User: The surface for the binder to cover is a patch of loops, with some helix and strand, on Arabidopsis thaliana phosphatidylinositol 4-kinase gamma 6 (PI4KG6).

Target: GVEPIPVNGGLGGAYYFRDEKGQSVAIVKPTDEEPFAPNNPKGFVGKALGQPGLKPSVRVGETGFREVAAYLLDYDHFANVPPTALVKITHSVFNVNDGMDGNKSREKKKLVSSKIASFQKFVPHDFDASDHGTSSFPVASVHRIGILDIRILNTDRHGGNLLVKKLDDGGVGRFGQVELIPIDHGLCLPETLEDPYFEWIHWPQASIPFSEEELDYIQSLDPVKDCEMLRRELPMIREACLRVLVLCTVFLKEAAVFGLCLAEIGEMMTREFRAGEEEPSELEMLCIEAKRLTTEQDVLSP

Starting nanobody: EVQLVESGGGLVQPGGSLTLSCAASGFTVSEDWLAWYRQAPGKKRELVAGIYSGGSTVYMDSVKGRFTISRDNAKNSVYLQMNSLRAEDTAVYYCAAGYSWTSFYEEGFDYWGQGTLVTVSS

Predicted starting complex, target first:
């Protein structure tokens, strides 16, 4: 078949897989080619799998299951995350750096390279949100993506991670309508509360109250069932990641019932700089206080 | 009822080998992250090796190439193969298991064994 093409962007290894016509059908990201991973093809090496990576709370080798988790959590394709799976895939195009296994398998490396990787459906698109004015984006699309970003505490939701596809509705649709496709969820579900990055906080759509449909969706979310599903489908996922998911989902549900809009919720989750220092978010302060109250009530084991 | 029990420690000469075993009872380790820690006299406990539920491993720098961690989910066990042992490897070795939010940080493991002593001495 048609040879995969290495992707030039980003800090890790990624590959477009193509059909017989040369059209991209999937993006594949091997877990051992992430930034700082042993087989990173772009020179960002130096750590073992499982060590703190680009973000201290997201370990090297673990962004692939986060990509899959974001897709699995996107029930009913509400946020429009492209289909994603964690696969074992063999291909000679994958990168192998010298010295990682002590030389005994160099001839094997040239012939067979089997890796665990995220495999995501390629979505044809016209540009990303960093190249497009954002005020015309559909309110519902921004809300749905933001709801997911809050649940998974996305630390990397910038315009480059939102693909924009112009809609052609046979000439009967409204001019200028676009479809948003969120991608690159590898830096979600950190092991602790961290400062998220939600570019949409500043977008006018985020200040509009949630619709009834959106509120119904939020209230139907069940973080216990989310965790059960993720443990079953992604058994490598750390419990710390699941606790962050539970915390953020509970917060979203309570904030939405209280009447907060997407922007207000995002602001409560975001840290601020004061006097040159980063201060905990309002959500983090609530968690600190809740831990204090719980610890005062708990009896420590002798 | 819930236990991790280490075995395989003992006295060995420099350059020798030992295999440590850790058997779990009262819970299943198949979805857990498993690790070996060690504590030398007068020192803090330190991570020696870890293995994720998916099979990926991590090692402290001083043991890379000499030690191998492995898991056997059917036997509910984790192993540490220690080769080319050195005097500085002398320590009490502890097995740890968990899928808590701080895997491979000492505070994140839910279950710990009592330890097995490894002495490397001529």
């Amino acid at each position: 078949g048609v040879e995969p093409i290495p992707v030039n962007g980003g800090l890790g290894g990624a590959y477009y897989f193509r059909d017989e016509k040369g059209q991209s059908v999937a993006i594949v990201k091997p877990t051992d080619e992430e930034p700082f991973a042993p087989n990173n093809p772009k020179g960002f090496v130096g750590k073992a799998l499982g060590q703190p990576g680009l973000k201290p709370s997201v370990r090297v080798g673990e962004t692939g299951f986060r990509e899959v988790a974001a897709y699995l959590l996107d029930y009913d394709h509400f946020a429009n995350v492209p289909p994603t799976a964690l696969v074992k895939i063999t291909h000679s195009v994958f990168n192998v750096n010298d010295g990682m296994d002590g030389n005994k398998s160099r001839e094997k490396k040239k012939l067979v390279s089997s890796k665990i990787a995220s495999f995501q459906k390629f979505v044809p698109h016209d540009f990303d949100a960093s190249d497009h004015g954002t005020s015309s984006f559909p309110v519902a699309s921004v809300h749905r993506i933001g709801i997911l970003d809050i649940r998974i505490l996305n630390t990397d939701r910038h315009g480059g991670n939102l693909l924009v596809k112009k809609l052609d509705d046979g000439g009967v649709g409204r001019f200028g309508q676009v479809e948003l496709i969120p991608i690159d969820h590898g830096l979600c579900l950190p092991e602790t509360l961290e400062d998220p990055y939600f570019e949409w906080i500043h977008w006018p759509q985020a200040s509009i109250p949630f619709s009834e449909e959106e509120l119904d969706y939020i209230q139907s979310l069940d973080p216990v069932k989310d965790c059960e599903m993720l443990r079953r489908e992604l058994p490598m996922i750390r419990e710390a990641c699941l606790r962050v998911l539970v915390l953020c989902t509970v917060f979203l549900k309570e904030a939405a019932v209280f009447g907060l809009c997407l922007a207000e919720i995002g602001e409560m989750m975001t840290r601020e700089f004061r006097a040159g220092e980063e201060e905990p978010s309002e959500l983090e302060m609530l968690c600190i206080e809740a831990k204090r109250l719980t610890t005062e009530q708990d009896v420590l084991s002798p | 009822e819930v236990q991790l029990v280490e075995s395989g420690g003992g006295l060995v000469q420099p350059g020798g080998s030992l295999t440590l075993s850790c058997a779990a009872s009262g819970f299943t380790v198949s979805e857990d992250w498993l690790a070996w820690y060690r504590q030398a006299p007068g020192k803090k406990r330190e991570l020696v090796a870890g293995i994720y539920s998916g099979g990926s491993t991590v090692y402290m720098d001083s043991v890379k190439g000499r030690f191998t961690i492995s898991r056997d989910n059917a036997k509910n066990s984790v192993y540490l193969q220690m080769n080319s042992l050195r005097a500085e490897d002398t320590a009490v070795y502890y097995c740890a298991a968990g899928y808590s939010w701080t895997s491979f940080y000492e505070e994140g493991f839910d279950y710990w064994g009592q330890g097995t002593l490894v002495t490397v001495s001529s």

How should I read the comparisons?

Advisor: Every structure and outcome here is a computed prediction, with no experiment to confirm it. Each mutant is built on the incumbent, the best design so far. Numbering is sequential along each chain, without an antibody scheme.

User: What do W33Y in CDR1 and T102Q and F104L in CDR3 do to the strength of the complex?

Advisor: The starting binder has no reliable placement, so its contacts are unknown. Nothing notable is predicted: the mutant fares equally poorly and also lacks a settled pose. It nevertheless becomes the incumbent, carrying all three changes forward.

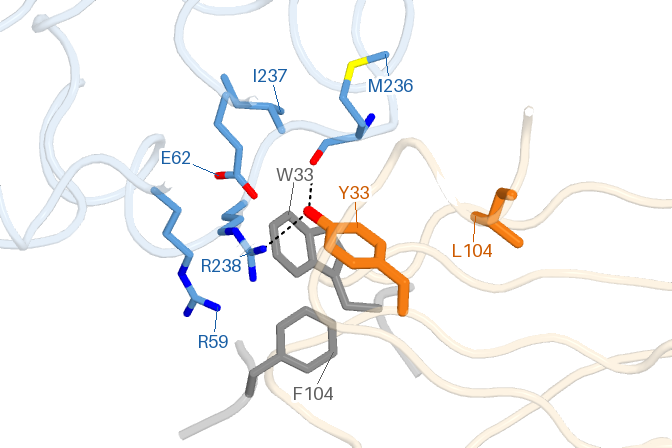
W33Y and F104L are shown with target Arg59, Glu62, Met236 and Arg238, old side chains in gray, new in orange and target residues in blue. In every panel, a dashed line is a polar contact in that particular model; a bond that most other predictions lack is treated as absent in the text.

User: What consequence do S53D and G54S in CDR2, with Q102D, have for binding?

Advisor: The old residues have no assignable partners. Predicted binding stays just as poor, with no dependable pose to interpret, and the incumbent remains.

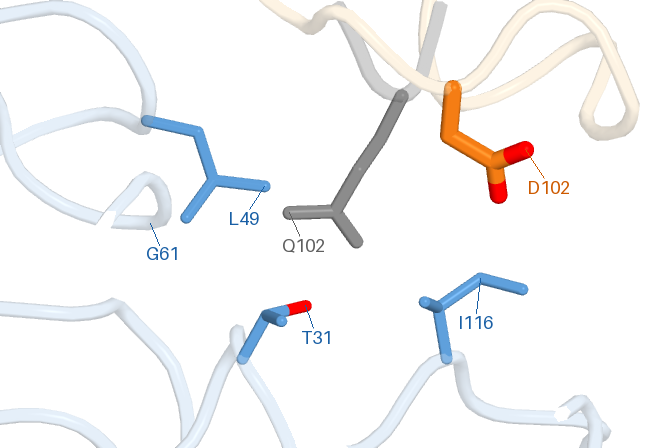
Q102D is shown with target Thr31, Leu49, Gly61 and Ile116.

User: Is A97R with Q102D, both in CDR3, a gain or a loss?

Advisor: Contacts for the binder's Ala97 and Gln102 are unknown. The prediction is seemingly a wash. Placement stays uncertain, and neither change is kept.

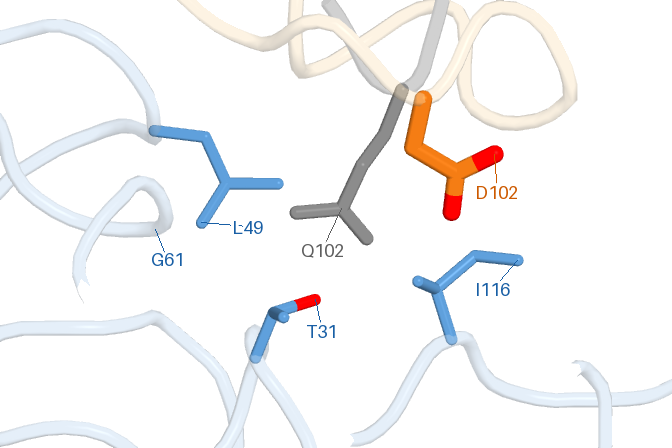
Q102D appears alongside target Thr31, Leu49, Gly61 and Ile116.

User: Does V29F in CDR1, with Q102D, strengthen, weaken or preserve binding?

Advisor: Neither old residue can be located against the target. By this estimate, the pair preserves the poor predicted binding, and it is dropped. No mutant with Asp102 settles onto the target.

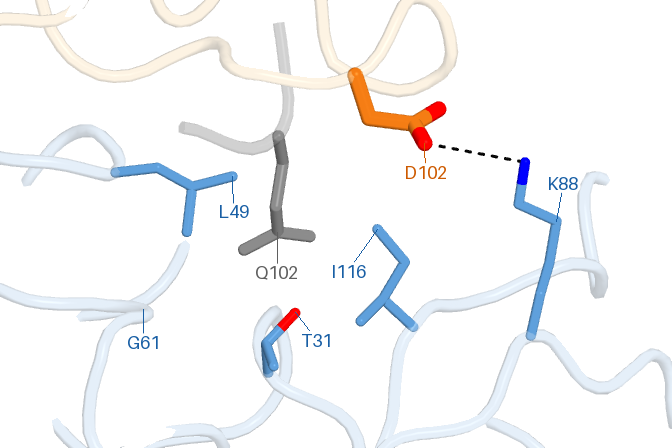
Q102D is drawn with target Thr31, Leu49, Gly61, Lys88 and Ile116.

User: Does the E106Y mutant, changed in CDR3, bind more tightly than the incumbent?

Advisor: The binder's Glu106 has no trustworthy contacts to compare. Yes, the mutant is predicted to bind far more tightly, and it becomes the incumbent.

A defined pose emerges, with Tyr106 resting against target Lys115 and Ile116 and hydrogen-bonding to the Ile116 backbone. Because this change comes alone, it earns the credit. The aromatic ring probably covers the nonpolar parts of these strand residues better than a flexible, charged glutamate can.

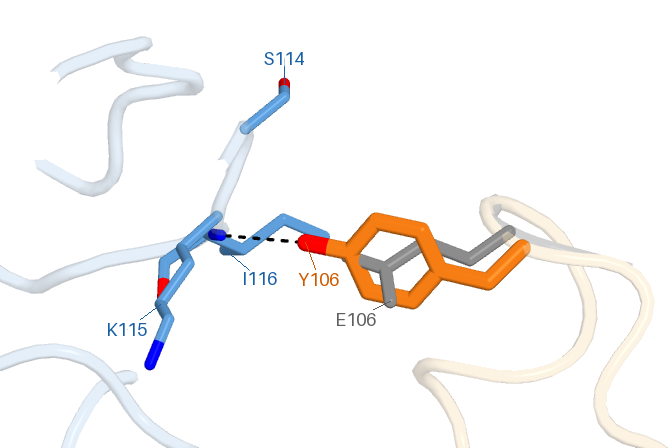
E106Y is shown with target Ser114, Lys115 and Ile116.

User: What does S100P in CDR3 do to the strength of the complex?

Advisor: The binder's Ser100 lies against target Leu49. Proline greatly weakens the modelled complex, and the defined pose disappears, so serine stays. Proline restricts the backbone and removes an amide hydrogen, which may prevent the loop from taking its binding shape.

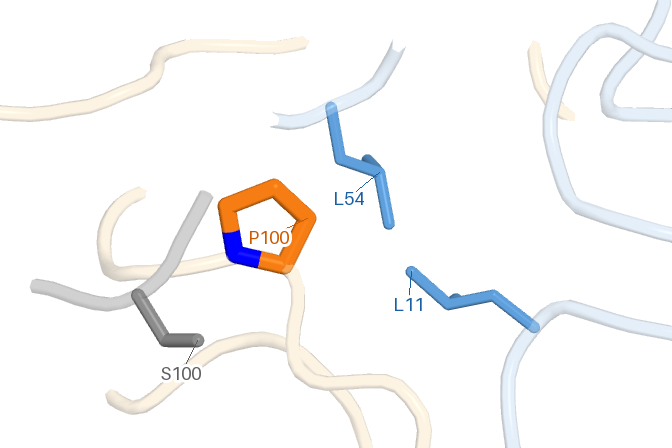
S100P is shown with target Leu11 and Leu54, the old binder overlaid on the new pose.

User: What consequence do V58R in CDR2, M60A in the framework and Q102T have?

Advisor: The binder's Val58 and Met60 make no lasting contact, while Gln102 hydrogen-bonds to target Thr31 and the Gly61 backbone. Predicted binding becomes weaker, and the incumbent stays.

Thr102 instead leans on target Leu49, Arg58 grazes target Pro235, and Ala60 has no steady partner. Elsewhere, binder Arg45 gains a salt bridge to target Glu107, Ser53 a hydrogen bond to the target's Ile237 backbone, and Ser56 contact with Pro235. However, binder Glu31 and Tyr99 lose contacts with target Arg238 and Gly50, respectively. No single change can be blamed.

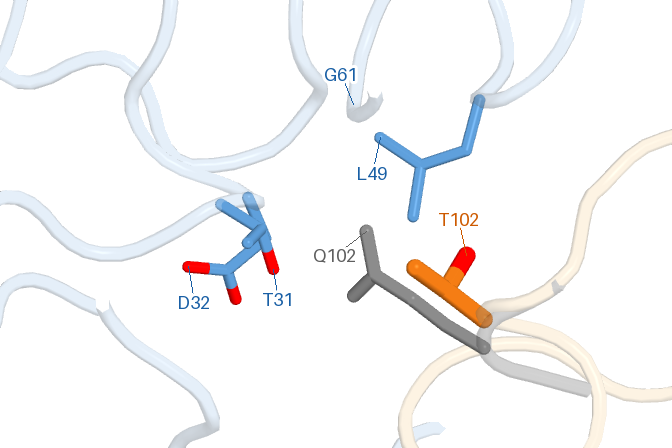
Q102T is shown with target Thr31, Asp32, Leu49 and Gly61.

User: Is G50A in CDR2, with Q102T and Y106E, a gain or a loss?

Advisor: The binder's Gly50 has no regular partner, Gln102 bonds to target Thr31 and Gly61, and Tyr106 covers target Lys115 and Ile116. It is seemingly a loss in predicted binding, so nothing is kept.

Ala50 adds no contact, and Thr102 sits against target Thr31 and Ile116. Glu106 retains the packing and backbone bond at Ile116 but loses Lys115. Binder Tyr33 gains target Met236, while Tyr99 leaves target Gly50. The missing ring at 106 is a plausible cause, though it is not isolated here.

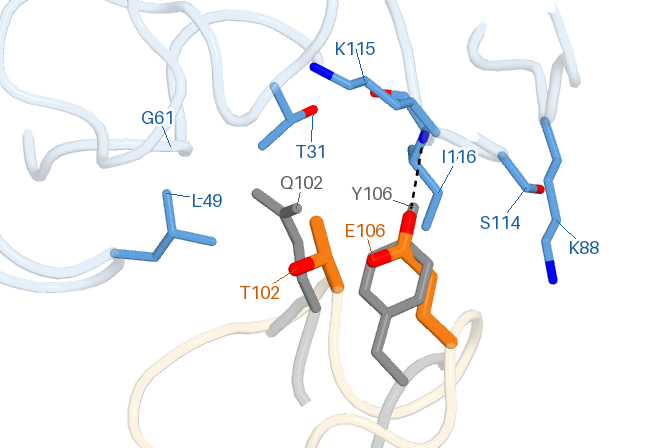
Q102T and Y106E are shown with target Thr31, Gly61, Lys115 and Ile116.

User: Does the mutant with V58R, Q102T and L104F bind more tightly than the incumbent?

Advisor: Of the old residues, only Gln102 engages the target, at Thr31 and Gly61. Yes, predicted binding is slightly tighter, and all three changes enter the incumbent.

Thr102 only brushes target Thr31, Leu49 and Gly61, while Arg58 and Phe104 have no consistent partners. Binder Ser56 gains contact with target Pro235. The glutamine's hydrogen bonds appear dispensable, but the contacts do not clearly explain the gain.

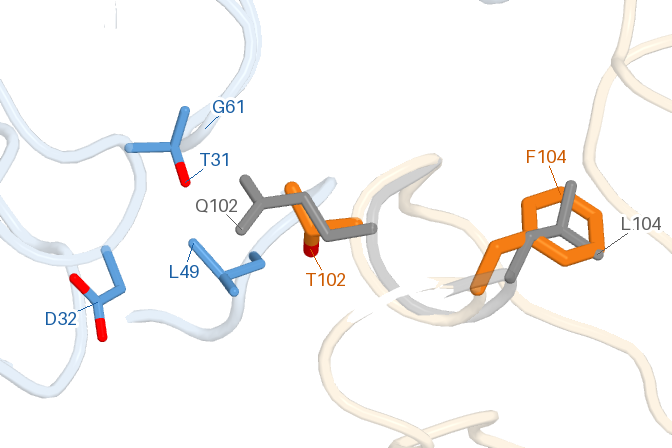
Q102T and L104F are shown with target Thr31, Asp32, Leu49 and Gly61.

User: Do D32N in CDR1 and E107G in CDR3 strengthen, weaken or preserve binding?

Advisor: The binder's Asp32 forms salt bridges with target Arg59 and Arg238, and its Glu107 has no stable contact. The pair roughly preserves predicted binding and is not adopted.

Asn32 merely skims those arginines, Gly107 adds nothing, and binder Trp101 loses target Leu86. The salt bridges may bring little net benefit, since pairing charges costs them favorable interactions with water.

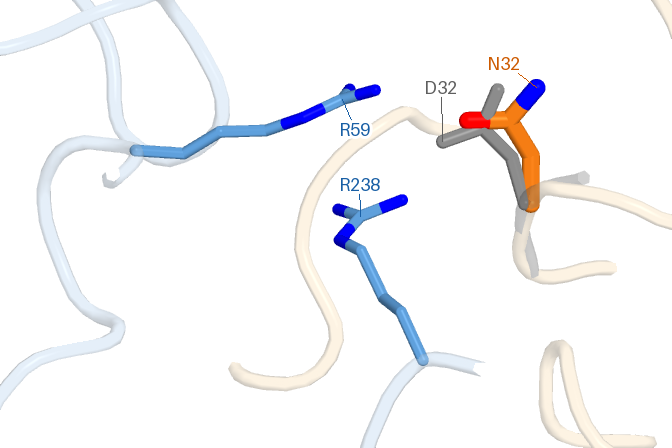
D32N is shown with target Arg59 and Arg238.

User: What do T28E in CDR1 and M60A do to the strength of the complex?

Advisor: Neither old residue touches the target consistently. The pair probably weakens the modelled complex and is discarded. The new residues also lack partners, but binder Ser56 loses target Pro235 and Trp101 loses target Leu86, suggesting an indirect effect.

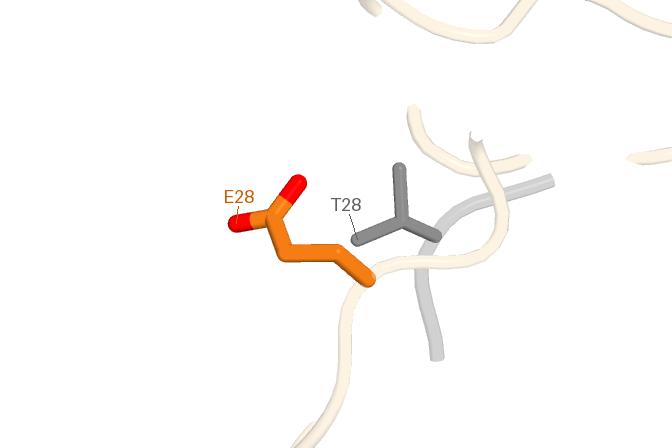
T28E is shown with no target residue close enough to draw.

User: What consequence do E31D in CDR1 and M60A have?

Advisor: The backbone of binder Glu31 hydrogen-bonds to target Arg238, while Met60 has no steady partner. Predicted binding becomes far weaker, and the incumbent stands. The mutant has no reliable placement, so contacts cannot reveal why.

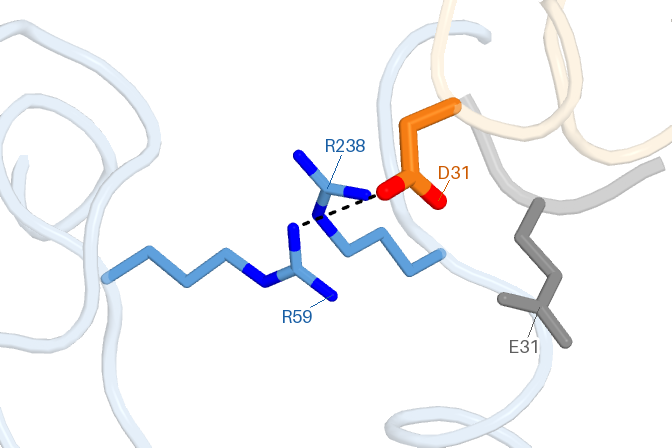
E31D is shown with target Arg59 and Arg238.

User: Is the combination of R58V, F104L and Y106E a gain or a loss?

Advisor: The binder's Arg58 and Phe104 make no persistent contacts. Its Tyr106 now nestles against target Asp32, Leu49, Lys115 and Ile116, hydrogen-bonding to Thr31 and the Ile116 backbone. The prediction is a large loss, and the changes are dropped.

Glu106 keeps only the packing against Ile116, while Val58 and Leu104 remain unengaged. Losing tyrosine is the likeliest cause, given what E106Y does alone.

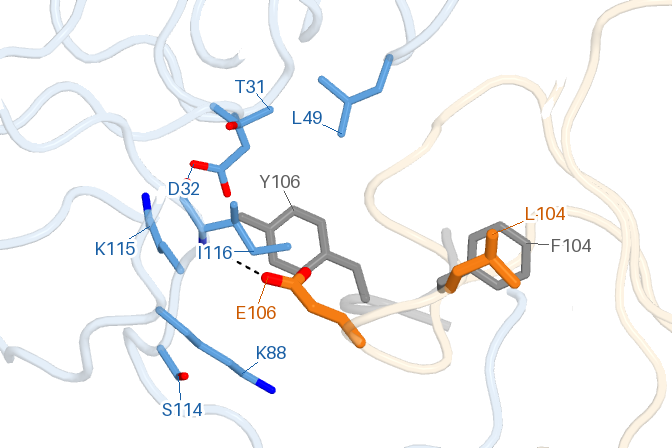
Y106E and F104L are shown with target Thr31, Asp32, Leu49, Lys115 and Ile116.

User: Does binding get worse or better with E31D, R58V and M60A?

Advisor: Among the old residues, only Glu31 holds the target, at Arg238. Most likely neither, according to the prediction, so the incumbent remains.

Asp31 keeps that hydrogen bond through its own backbone, and Val58 and Ala60 make no lasting contact. Adding R58V thus erases the large predicted penalty of E31D with M60A, a dependence the contacts leave unexplained.

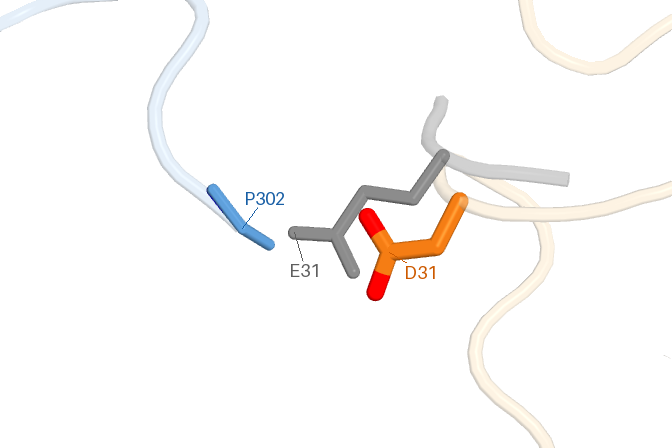
E31D is shown with target Pro302.

User: Which design is best overall, and what does this target want?

Advisor: The best carries W33Y, V58R and E106Y, with positions 102 and 104 back at their starting residues. It is predicted to bind far better than the start, with moderate confidence in its interface.

Final sequence: EVQLVESGGGLVQPGGSLTLSCAASGFTVSEDYLAWYRQAPGKKRELVAGIYSGGSTRYMDSVKGRFTISRDNAKNSVYLQMNSLRAEDTAVYYCAAGYSWTSFYYEGFDYWGQGTLVTVSS

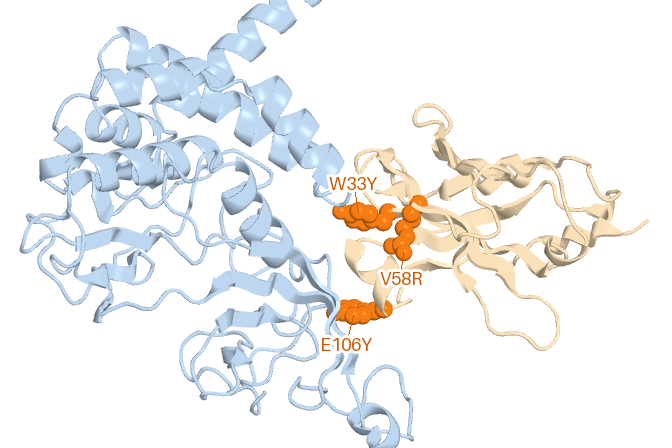
The whole final complex shows the target in pale blue and the binder in pale orange, with side chains that differ from the start as orange spheres.

Advisor: The predictions chiefly favor tyrosine at binder position 106, combining packing and hydrogen bonding around target Thr31, Lys115 and Ile116. Binder Trp101 lies against target Thr31, Glu62, Phe65, Leu86, Ile116 and Met236, suggesting that a large aromatic belongs there too, although no mutant tests it. Binder Tyr33, Tyr52, Tyr99 and Tyr105 add further aromatic cover.

Target Arg238 takes hydrogen bonds from the backbones of binder residues 31 and 99. Binder Asp32 complements the target's arginines, though its charge appears optional, and position 102 accommodates threonine or glutamine. The predictions disfavor glutamate at 106 and proline at 100, and they advise caution with M60A, which appears in no improved mutant.